# An antibody Fv against a Microbacteriaceae cupin domain-containing protein

Target, a cupin domain-containing protein from Microbacteriaceae: MNDGQGTAAISIIEDVRAGSPLPAEGMGHATVLAHPDVRIVVLSFAAGHILPGHSAPFPLLMQALDGELVVRTAEQEIALRPGAVLRLDAALRHEVEAVIDSRLMLTLMTKK

Starting Fv, with heavy chain (HC) and light chain (LC) each numbered sequentially: VH: EVQLVESGGGLVQPGGSLRLSCAASGFTFSDYSMSWVRQAPGKGLEWVSVINVSSVTKYADSVKGRFTISRHNSKNTLYLQMNSLRAEDTAVYYCARRDLDAYVWGQGTTVTVSS VL: DIVMTQSPSFLSASVGDRVTITCRASQGISDMLAWYQQKPGKAPKLLIYAASNLESGVPSRFSGSGSGTEFTLTISSLQPEDFATYYCQQLSSSGRGTFGQGTKLEIK

This is the structural model for those sequences.
């Protein structure tokens, strides 16, 4: 990843998927931006792969860049498709299942 | 109160068909993956099938090609169509809501496949 | 598919005993494990979720521990109503390996 790291006043990521190829199986990940107040990660899922239940210590936004994912929480499951934005509270347990080959962008709001 | 009520079980000859239904109440049905689990007499729990909120389905190898899971979200109902039934399909069939950390179970309906 | 292996398959114990049941996963499942109690003619009843969390209404003599591949259900002082079959369930995937084969707990 190039210029996705540091404390510069302006950071530009021209293609968030560039370092995140779809795997033949399983899941890959890449941090595409890291700043004191925000971190952006792209997860690359082979169809059917499940990222098991976990939580993040920060509020986060989830956006499908391509494909389709199911995001499962204690209260509901959400089909997440390109164009939608899902926001989760900090510490909320969740699981992600790829319906088809998918790339998921996570934006973690790390300032507080 | 969450409730899952299975119906449609009964006695059927080998090669026959049955359709099981599961009536759901007390929760937003379309927000959950749903599963069928069966238990043969004196045996353990065996996962049969799941349908997720995007209607993607999976099946145990032992039933693939013979059983079809489906859902009708506006009726809050899960179905299992069972074709080409065999003696080894004899079991109590449970409807289950798949939560993040566990299943929520119905009470089961009994299917007996016998000549 | 993940394979879940419970041990022991049968356990004979007396009221008041401490009982331990183990469940092993063939690959890591984090804390995505539930324990159920099942009595004859009844649906499984949830005891423990996410490996170690006691379900509401379940007596505190039940506890769960473990993560990754090895998990334990403990009953600290066995009561007459605890004679049942116990199952572990992994929630990391759906498939043949969803449930352990069960542990039948009988009165000695």
């Amino acid at each position: 990843m190039n210029d996705g790291q540091g404390t510069a006043a302006i950071s530009i990521i021209e293609d968030v998927r560039a370092g995140s190829p779809l795997p033949a199986e399983g899941m890959g990940h890449a941090t595409v931006l890291a700043h004191p107040d925000v971190r952006i990660v792209v997860l690359s899922f082979a169809a059917g792969h499940i990222l098991p239940g976990h939580s993040a210590p920060f509020p986060l936004l989830m956006q499908a860049l391509d494909g389709e994912l199911v995001v499962r929480t204690a209260e509901q499951e959400i089909a997440l498709r390109p164009g939608a934005v899902l926001r989760l509270d900090a510490a909320l347990r969740h699981e992600v299942e790829a319906v088809i080959d998918s790339r998921l962008m996570l934006t973690l709001m790390t300032k507080k | 109160e969450v409730q899952l009520v299975e119906s449609g079980g009964g006695l059927v000859q080998p090669g026959g068909s049955l359709r099981l239904s599961c009536a759901a109440s007390g929760f937003t049905f379309s927000d959950y993956s749903m599963s069928w689990v069966r238990q043969a007499p004196g045996k353990g729990l065996e996962w049969v099938s799941v349908i997720n909120v995007s209607s993607v389905t999976k099946y145990a190898d032992s039933v693939k090609g013979r059983f079809t899971i489906s859902r009708h979200n506006s009726k809050n109902t899960l179905y299992l169509q069972m074709n080409s039934l065999r003696a080894e399909d004899t079991a109590v069939y449970y409807c289950a809501r798949r939560d993040l950390d566990a299943y929520v179970w119905g009470q089961g309906t009994t299917v007996t496949v016998s000549s | 598919d993940i394979v879940m292996t419970q041990s022991p398959s049968f356990l004979s114990a007396s009221v008041g005993d401490r009982v331990t049941i183990t469940c092993r996963a063939s690959q890591g499942i984090s804390d995505m494990l539930a324990w159920y109690q099942q009595k004859p003619g009844k649906a499984p009843k949830l005891l423990i979720y996410a490996a170690s969390n006691l379900e509401s209404g379940v007596p505190s003599r039940f506890s769960g521990s473990g993560s990754g591949t090895e998990f334990t259900l403990t009953i600290s002082s066995l009561q007459p109503e605890d004679f049942a079959t116990y199952y572990c369930q992994q929630l990391s995937s759906s498939g043949r390996g969803t449930f352990g084969q069960g542990t039948k707990l009988e009165i000695k």

All structures and binding changes here were predicted by computer, not measured in the lab.

## The heavy-chain loops and their neighbors

The first variant changed HC aspartate 31 to arginine and HC leucine 100 to glutamate. Asp31 had rested against the target's Gln76 and shared a backbone hydrogen bond with Glu77, while Leu100 lay against Arg72, Thr73, Arg93 and His94. Due to these mutations, the predicted interaction was severely undermined. No reliable pose emerged, but burying a charge in leucine's place may have been costly.

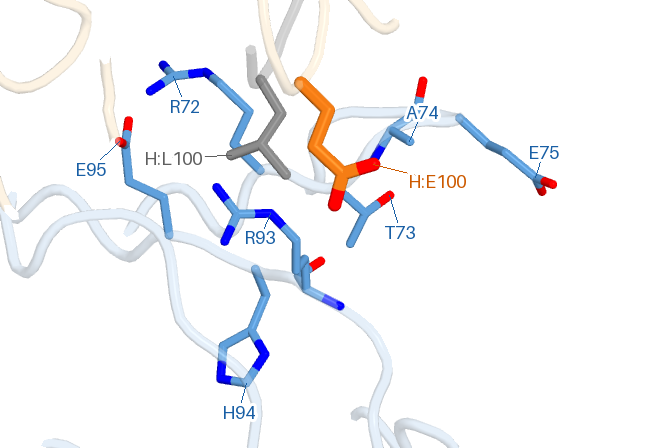
HC leucine 100 to glutamate, overlaid on the parent pose near target Arg72, Arg93 and Glu95, with the old side chain gray, the new one orange and target residues blue. Throughout, dashed lines are the polar contacts of just the one model drawn; a bond that most other predictions lack is treated as absent in the text.

Next came HC tyrosine 32 to histidine, HC leucine 100 to proline and LC serine 92 to tyrosine. Tyr32 had hydrogen-bonded to the target's Glu75 backbone, Leu100 sat beside Arg72, and Ser92 grazed Ile50 and Pro52. This variant was expected to bind far more weakly than the parent sequence. Its placement was uncertain; proline may have distorted CDR-H3, though any of the three could have been responsible.

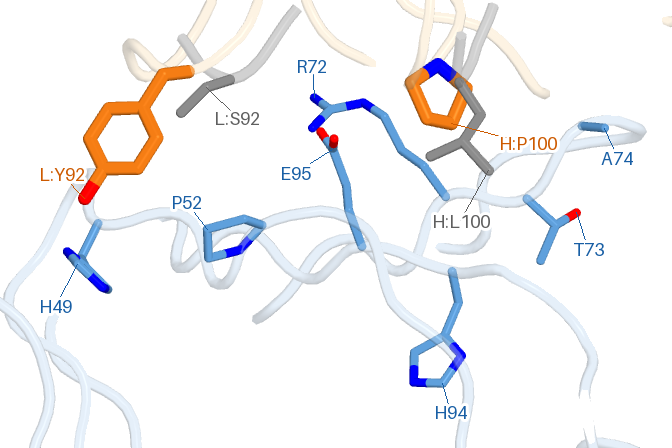
HC leucine 100 to proline and LC serine 92 to tyrosine, with target Pro52, Arg72 and His94.

Another variant paired HC asparagine 52 to arginine with HC arginine 98 to tyrosine. Asn52 had only brushed the target's Val70, Glu97 and Val99, whereas Arg98 formed a salt bridge with Glu95 and lay against the like-charged Arg72. The consequence for complex formation was a large predicted loss. The model found no convincing arrangement, perhaps because tyrosine could not replace the salt bridge.

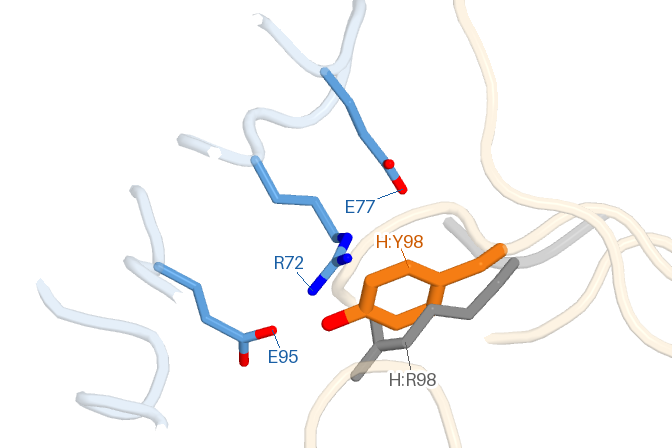
HC arginine 98 to tyrosine, overlaid on the parent pose near target Arg72, Glu77 and Glu95.

In CDR-H2, HC valine 53 to isoleucine came with HC serine 54 to asparagine. Val53 had touched the target's Val70 and Glu77, and Ser54 hydrogen-bonded to Glu68. The pair probably impaired binding, according to the prediction. With no dependable pose, the cause stayed open, although asparagine may have fitted the serine's hydrogen bond poorly.

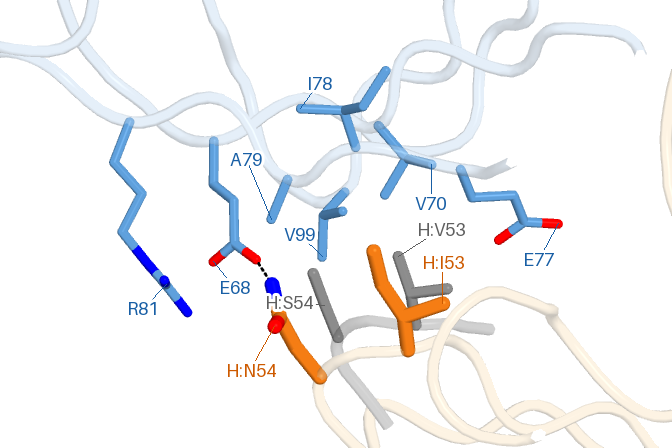
HC valine 53 to isoleucine and serine 54 to asparagine, with target Glu68, Val70 and Glu77.

## CDR-H3 and the target's Arg72 and Arg93

HC aspartate 99 to tryptophan was tried with HC aspartate 101 to tryptophan. Asp99 had skimmed the target's Arg72, and Asp101 formed a salt bridge with Arg93. With these mutations, the binder ranked far below the parent sequence in predicted binding. It could not be placed with confidence, plausibly because two bulky rings had replaced acids facing arginines.

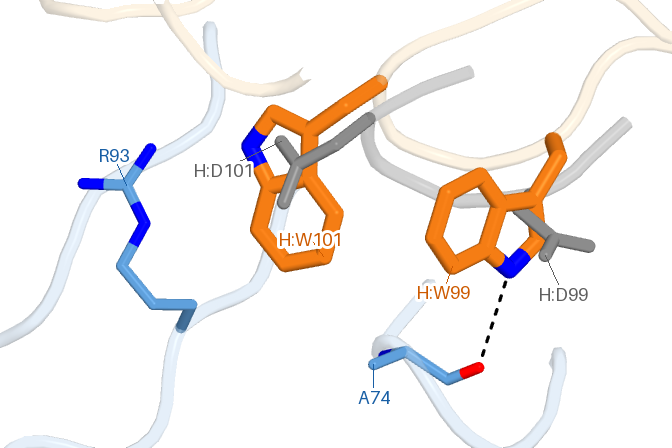
HC aspartate 99 to tryptophan and aspartate 101 to tryptophan, with target Ala74 and Arg93.

HC leucine 100 to isoleucine was then joined by LC leucine 91 to histidine. Leu100 had contacted the target's Arg72, Thr73, Arg93 and His94, while Leu91 just reached Glu95. The predicted affinity exceeded that of the parent sequence, and both mutations were kept. Ile100 added contacts with Ala74 and Glu95, HC Asp101 now also leaned on Arg93, and His91 remained marginal. Closer hydrophobic packing may have helped, but neither mutation was tested alone.

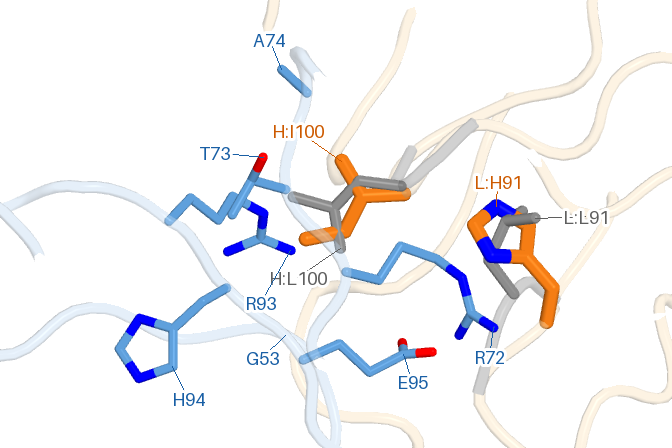
HC leucine 100 to isoleucine and LC leucine 91 to histidine, with target Ala74, Arg93 and Glu95.

## Around the target's Glu77, Glu97 and Arg93

On this new parent, HC aspartate 31 to tyrosine accompanied HC valine 53 to histidine. Both old residues had touched the target's Glu77, with Asp31 also against Gln76 and Val53 against Val70. The modelled interaction was badly undermined. No clear pose resulted; a polar ring may have suited the surface at Val70 less well than an aliphatic side chain.

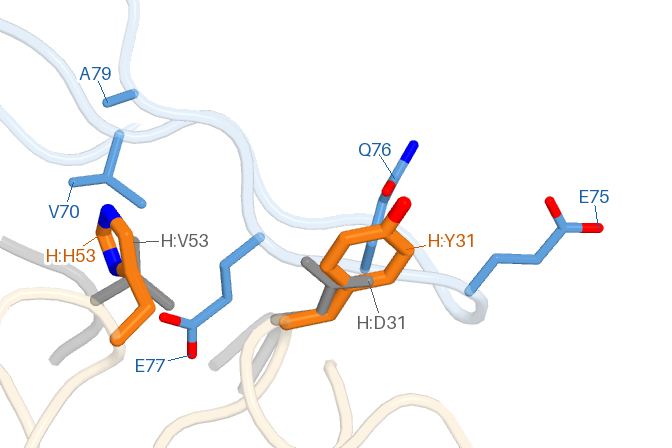
HC aspartate 31 to tyrosine and valine 53 to histidine, with target Val70, Gln76 and Glu77.

The next variant carried HC asparagine 52 to glutamine and LC serine 92 to threonine. In this parent, Asn52 hydrogen-bonded to the target's Glu97 and Ser92 rested on Pro52. Much weaker binding was predicted, with no trustworthy pose. Each mutation added only one carbon, suggesting that at least one site had little room to spare.

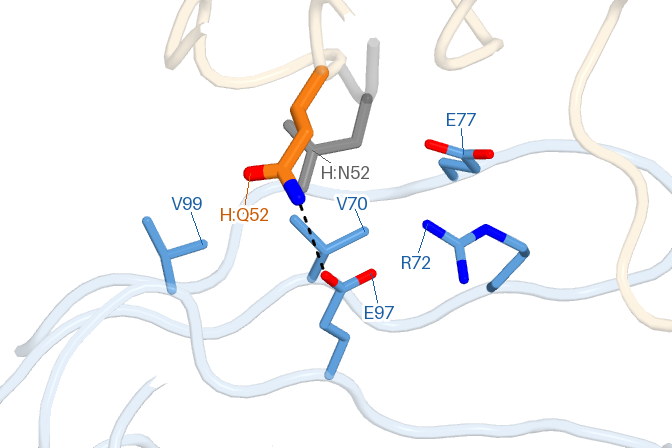
HC asparagine 52 to glutamine, with target Val70, Glu97 and Val99.

HC aspartate 31 to serine was combined with HC aspartate 101 to tyrosine. Asp31 had met the target's Gln76 and Glu77, and Asp101 paired with Arg93. The computed consequence was a loss in binding. The pose shifted: Ser31 touched Val70 and bonded through its backbone to Arg72, while Tyr101 lay on Arg93 without a salt bridge. HC Thr28 and Tyr32 gained hydrogen bonds to Glu77, but apparently these did not offset the losses, which included Tyr32's bond to Glu75 and HC Ser33's bond to Arg72 and backbone bond to Glu77.

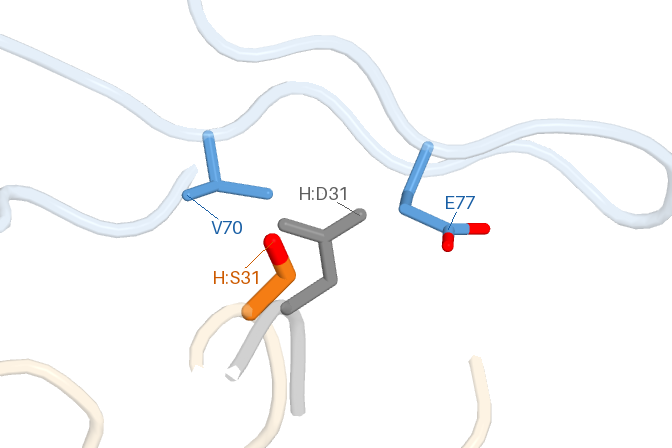
HC aspartate 31 to serine near target Val70 and Glu77, with the parent overlaid on the new pose.

HC aspartate 101 to tyrosine was then tested alone, at the same salt bridge to the target's Arg93. It greatly impaired predicted binding and left the pose unresolved. This single mutation suggested that the acid mattered, in keeping with both earlier variants that had put a ring there.

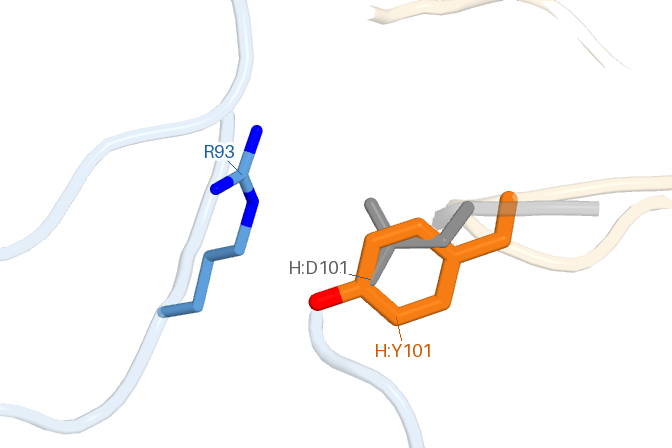
HC aspartate 101 to tyrosine, with target Arg93.

## Across the three heavy-chain CDRs

Three HC mutations came together: aspartate 31 to lysine, valine 53 to isoleucine and isoleucine 100 to leucine. Asp31 had contacted the target's Gln76 and Glu77, Val53 its Val70 and Glu77, and Ile100 its Arg72 to Ala74 and Arg93 to Glu95. The binder ranked above the parent sequence in predicted binding, and all three were carried forward. Lys31 kept the old contacts, Ile53 extended to Ile78 and Ala79, and HC Ser54 gained Val99, while Leu100 gave up Ala74 and Glu95. Broader CDR-H2 packing may have contributed. If so, isoleucine's earlier setback may have reflected its partner, Asn54.

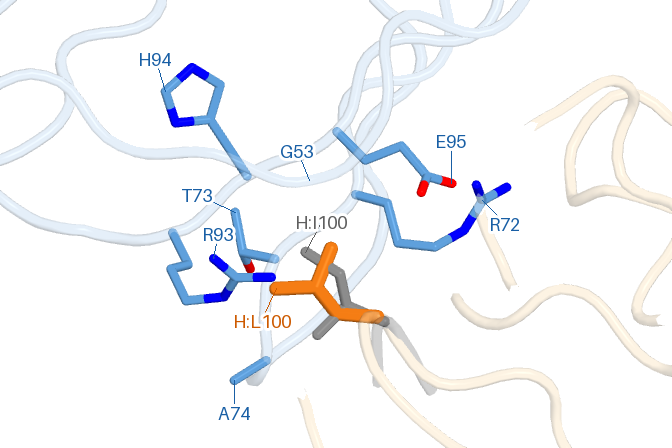
HC isoleucine 100 to leucine, with target Arg72, Ala74, Arg93 and Glu95.

HC alanine 102 to glycine altered a residue with no consistent target contact. The computed affinity surpassed that of the parent sequence, so glycine stayed. It made no steady contact either, and LC Asp31 lost its salt bridge to the target's Arg93. The contacts did not explain the gain; glycine may have relaxed the CDR-H3 backbone.

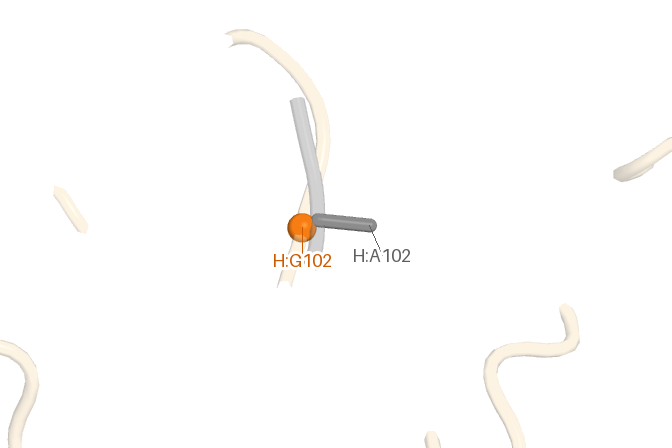
HC alanine 102 to glycine, with no target residue near enough to draw.

HC serine 54 to isoleucine was paired with HC leucine 100 to tyrosine. Ser54 had bonded to the target's Glu68 and touched Val99; Leu100, in this parent, contacted Arg72, Thr73 and Arg93 to Glu95. The predicted interaction was strongly undermined. Ile54 touched Glu68 and Val99 but lacked the hydrogen bond. Tyr100 reached Gly53 and bonded to Arg93, yet left Arg72, Thr73 and His94. LC Ser94 gained a hydrogen bond to Glu97, but HC Asn52 lost its own, and HC Ser33 lost its bond to Arg72. The ring may have been too bulky for leucine's site.

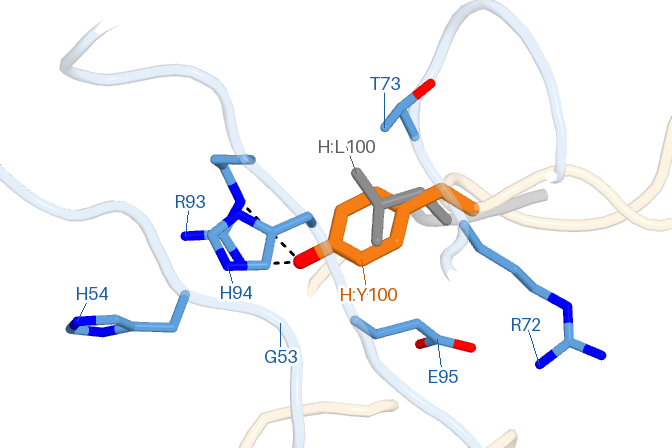
HC leucine 100 to tyrosine, with target Gly53, Arg72, Arg93 and Glu95.

Another HC variant changed serine 33 to phenylalanine, arginine 98 to asparagine and leucine 100 to arginine. Ser33 had hydrogen-bonded to the target's Arg72 and Glu77, Arg98 paired with Glu95, and Leu100 lay against Arg72 and Arg93. Binding was expected to be far weaker than for the parent sequence. No credible pose formed, perhaps because polar anchors were removed and a positive charge was placed between two arginines.

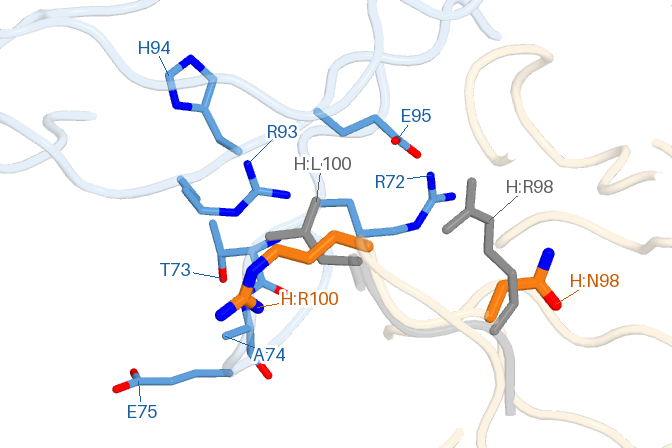
HC leucine 100 to arginine and arginine 98 to asparagine, overlaid on the parent pose near target Arg72, Arg93 and Glu95.

HC tyrosine 32 to phenylalanine came with HC leucine 100 to methionine. Tyr32 had bonded to the target's Glu75 backbone, and Leu100 contacted Arg72, Thr73 and Arg93 to Glu95. The consequence was a predicted gain in binding, and both were kept. Phe32 traded the hydrogen bond for packing against Glu75 and Gln76, while Met100 retained leucine's contacts and added Gly53. Its flexible, nonpolar chain may have filled the site better, though the two effects were not separated.

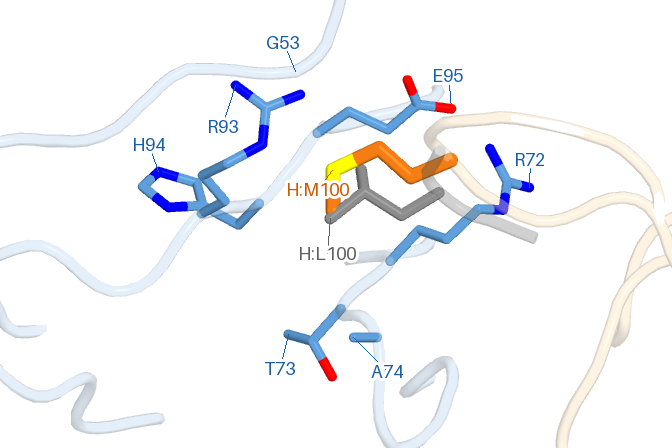
HC leucine 100 to methionine, with target Gly53, Arg72, Arg93 and His94.

## The interface as a whole

That variant was the best overall, with a confidently modelled interface and far better predicted binding than the start. It carried HC Lys31, Phe32, Ile53, Met100 and Gly102, and LC His91.

Its sequence: VH: EVQLVESGGGLVQPGGSLRLSCAASGFTFSKFSMSWVRQAPGKGLEWVSVINISSVTKYADSVKGRFTISRHNSKNTLYLQMNSLRAEDTAVYYCARRDMDGYVWGQGTTVTVSS VL: DIVMTQSPSFLSASVGDRVTITCRASQGISDMLAWYQQKPGKAPKLLIYAASNLESGVPSRFSGSGSGTEFTLTISSLQPEDFATYYCQQHSSSGRGTFGQGTKLEIK

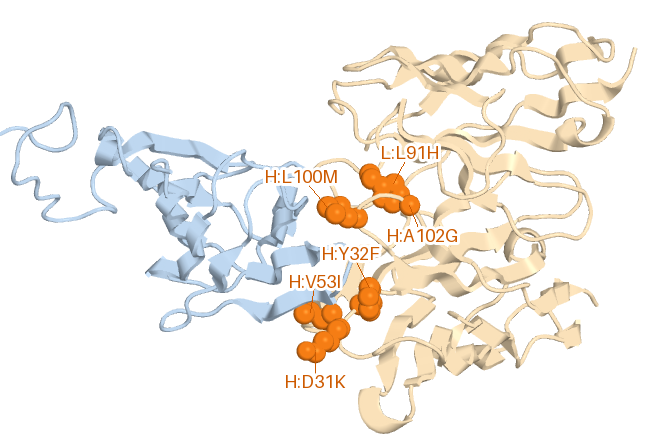
The whole final complex, with the target pale blue, the binder pale orange and side chains that differ from the start as orange spheres.

The predictions favored nonpolar, non-aromatic packing: methionine, leucine or isoleucine at HC 100, between the target's Arg72 and Arg93, and isoleucine or valine at HC 53, against Val70. At Gln76, they accepted HC Lys31 and Phe32, and glycine was preferred at HC 102.

They also favored keeping the polar anchors: HC Asp101 for the target's Arg93, HC Arg98 for Glu95, HC Ser33 for Arg72 and Glu77, HC Asn52 for Glu97, and HC Ser54 for Glu68. The changes to avoid were replacing those anchors or putting a charge, proline or aromatic ring at HC 100, though of these only the loss of Asp101 was tested alone.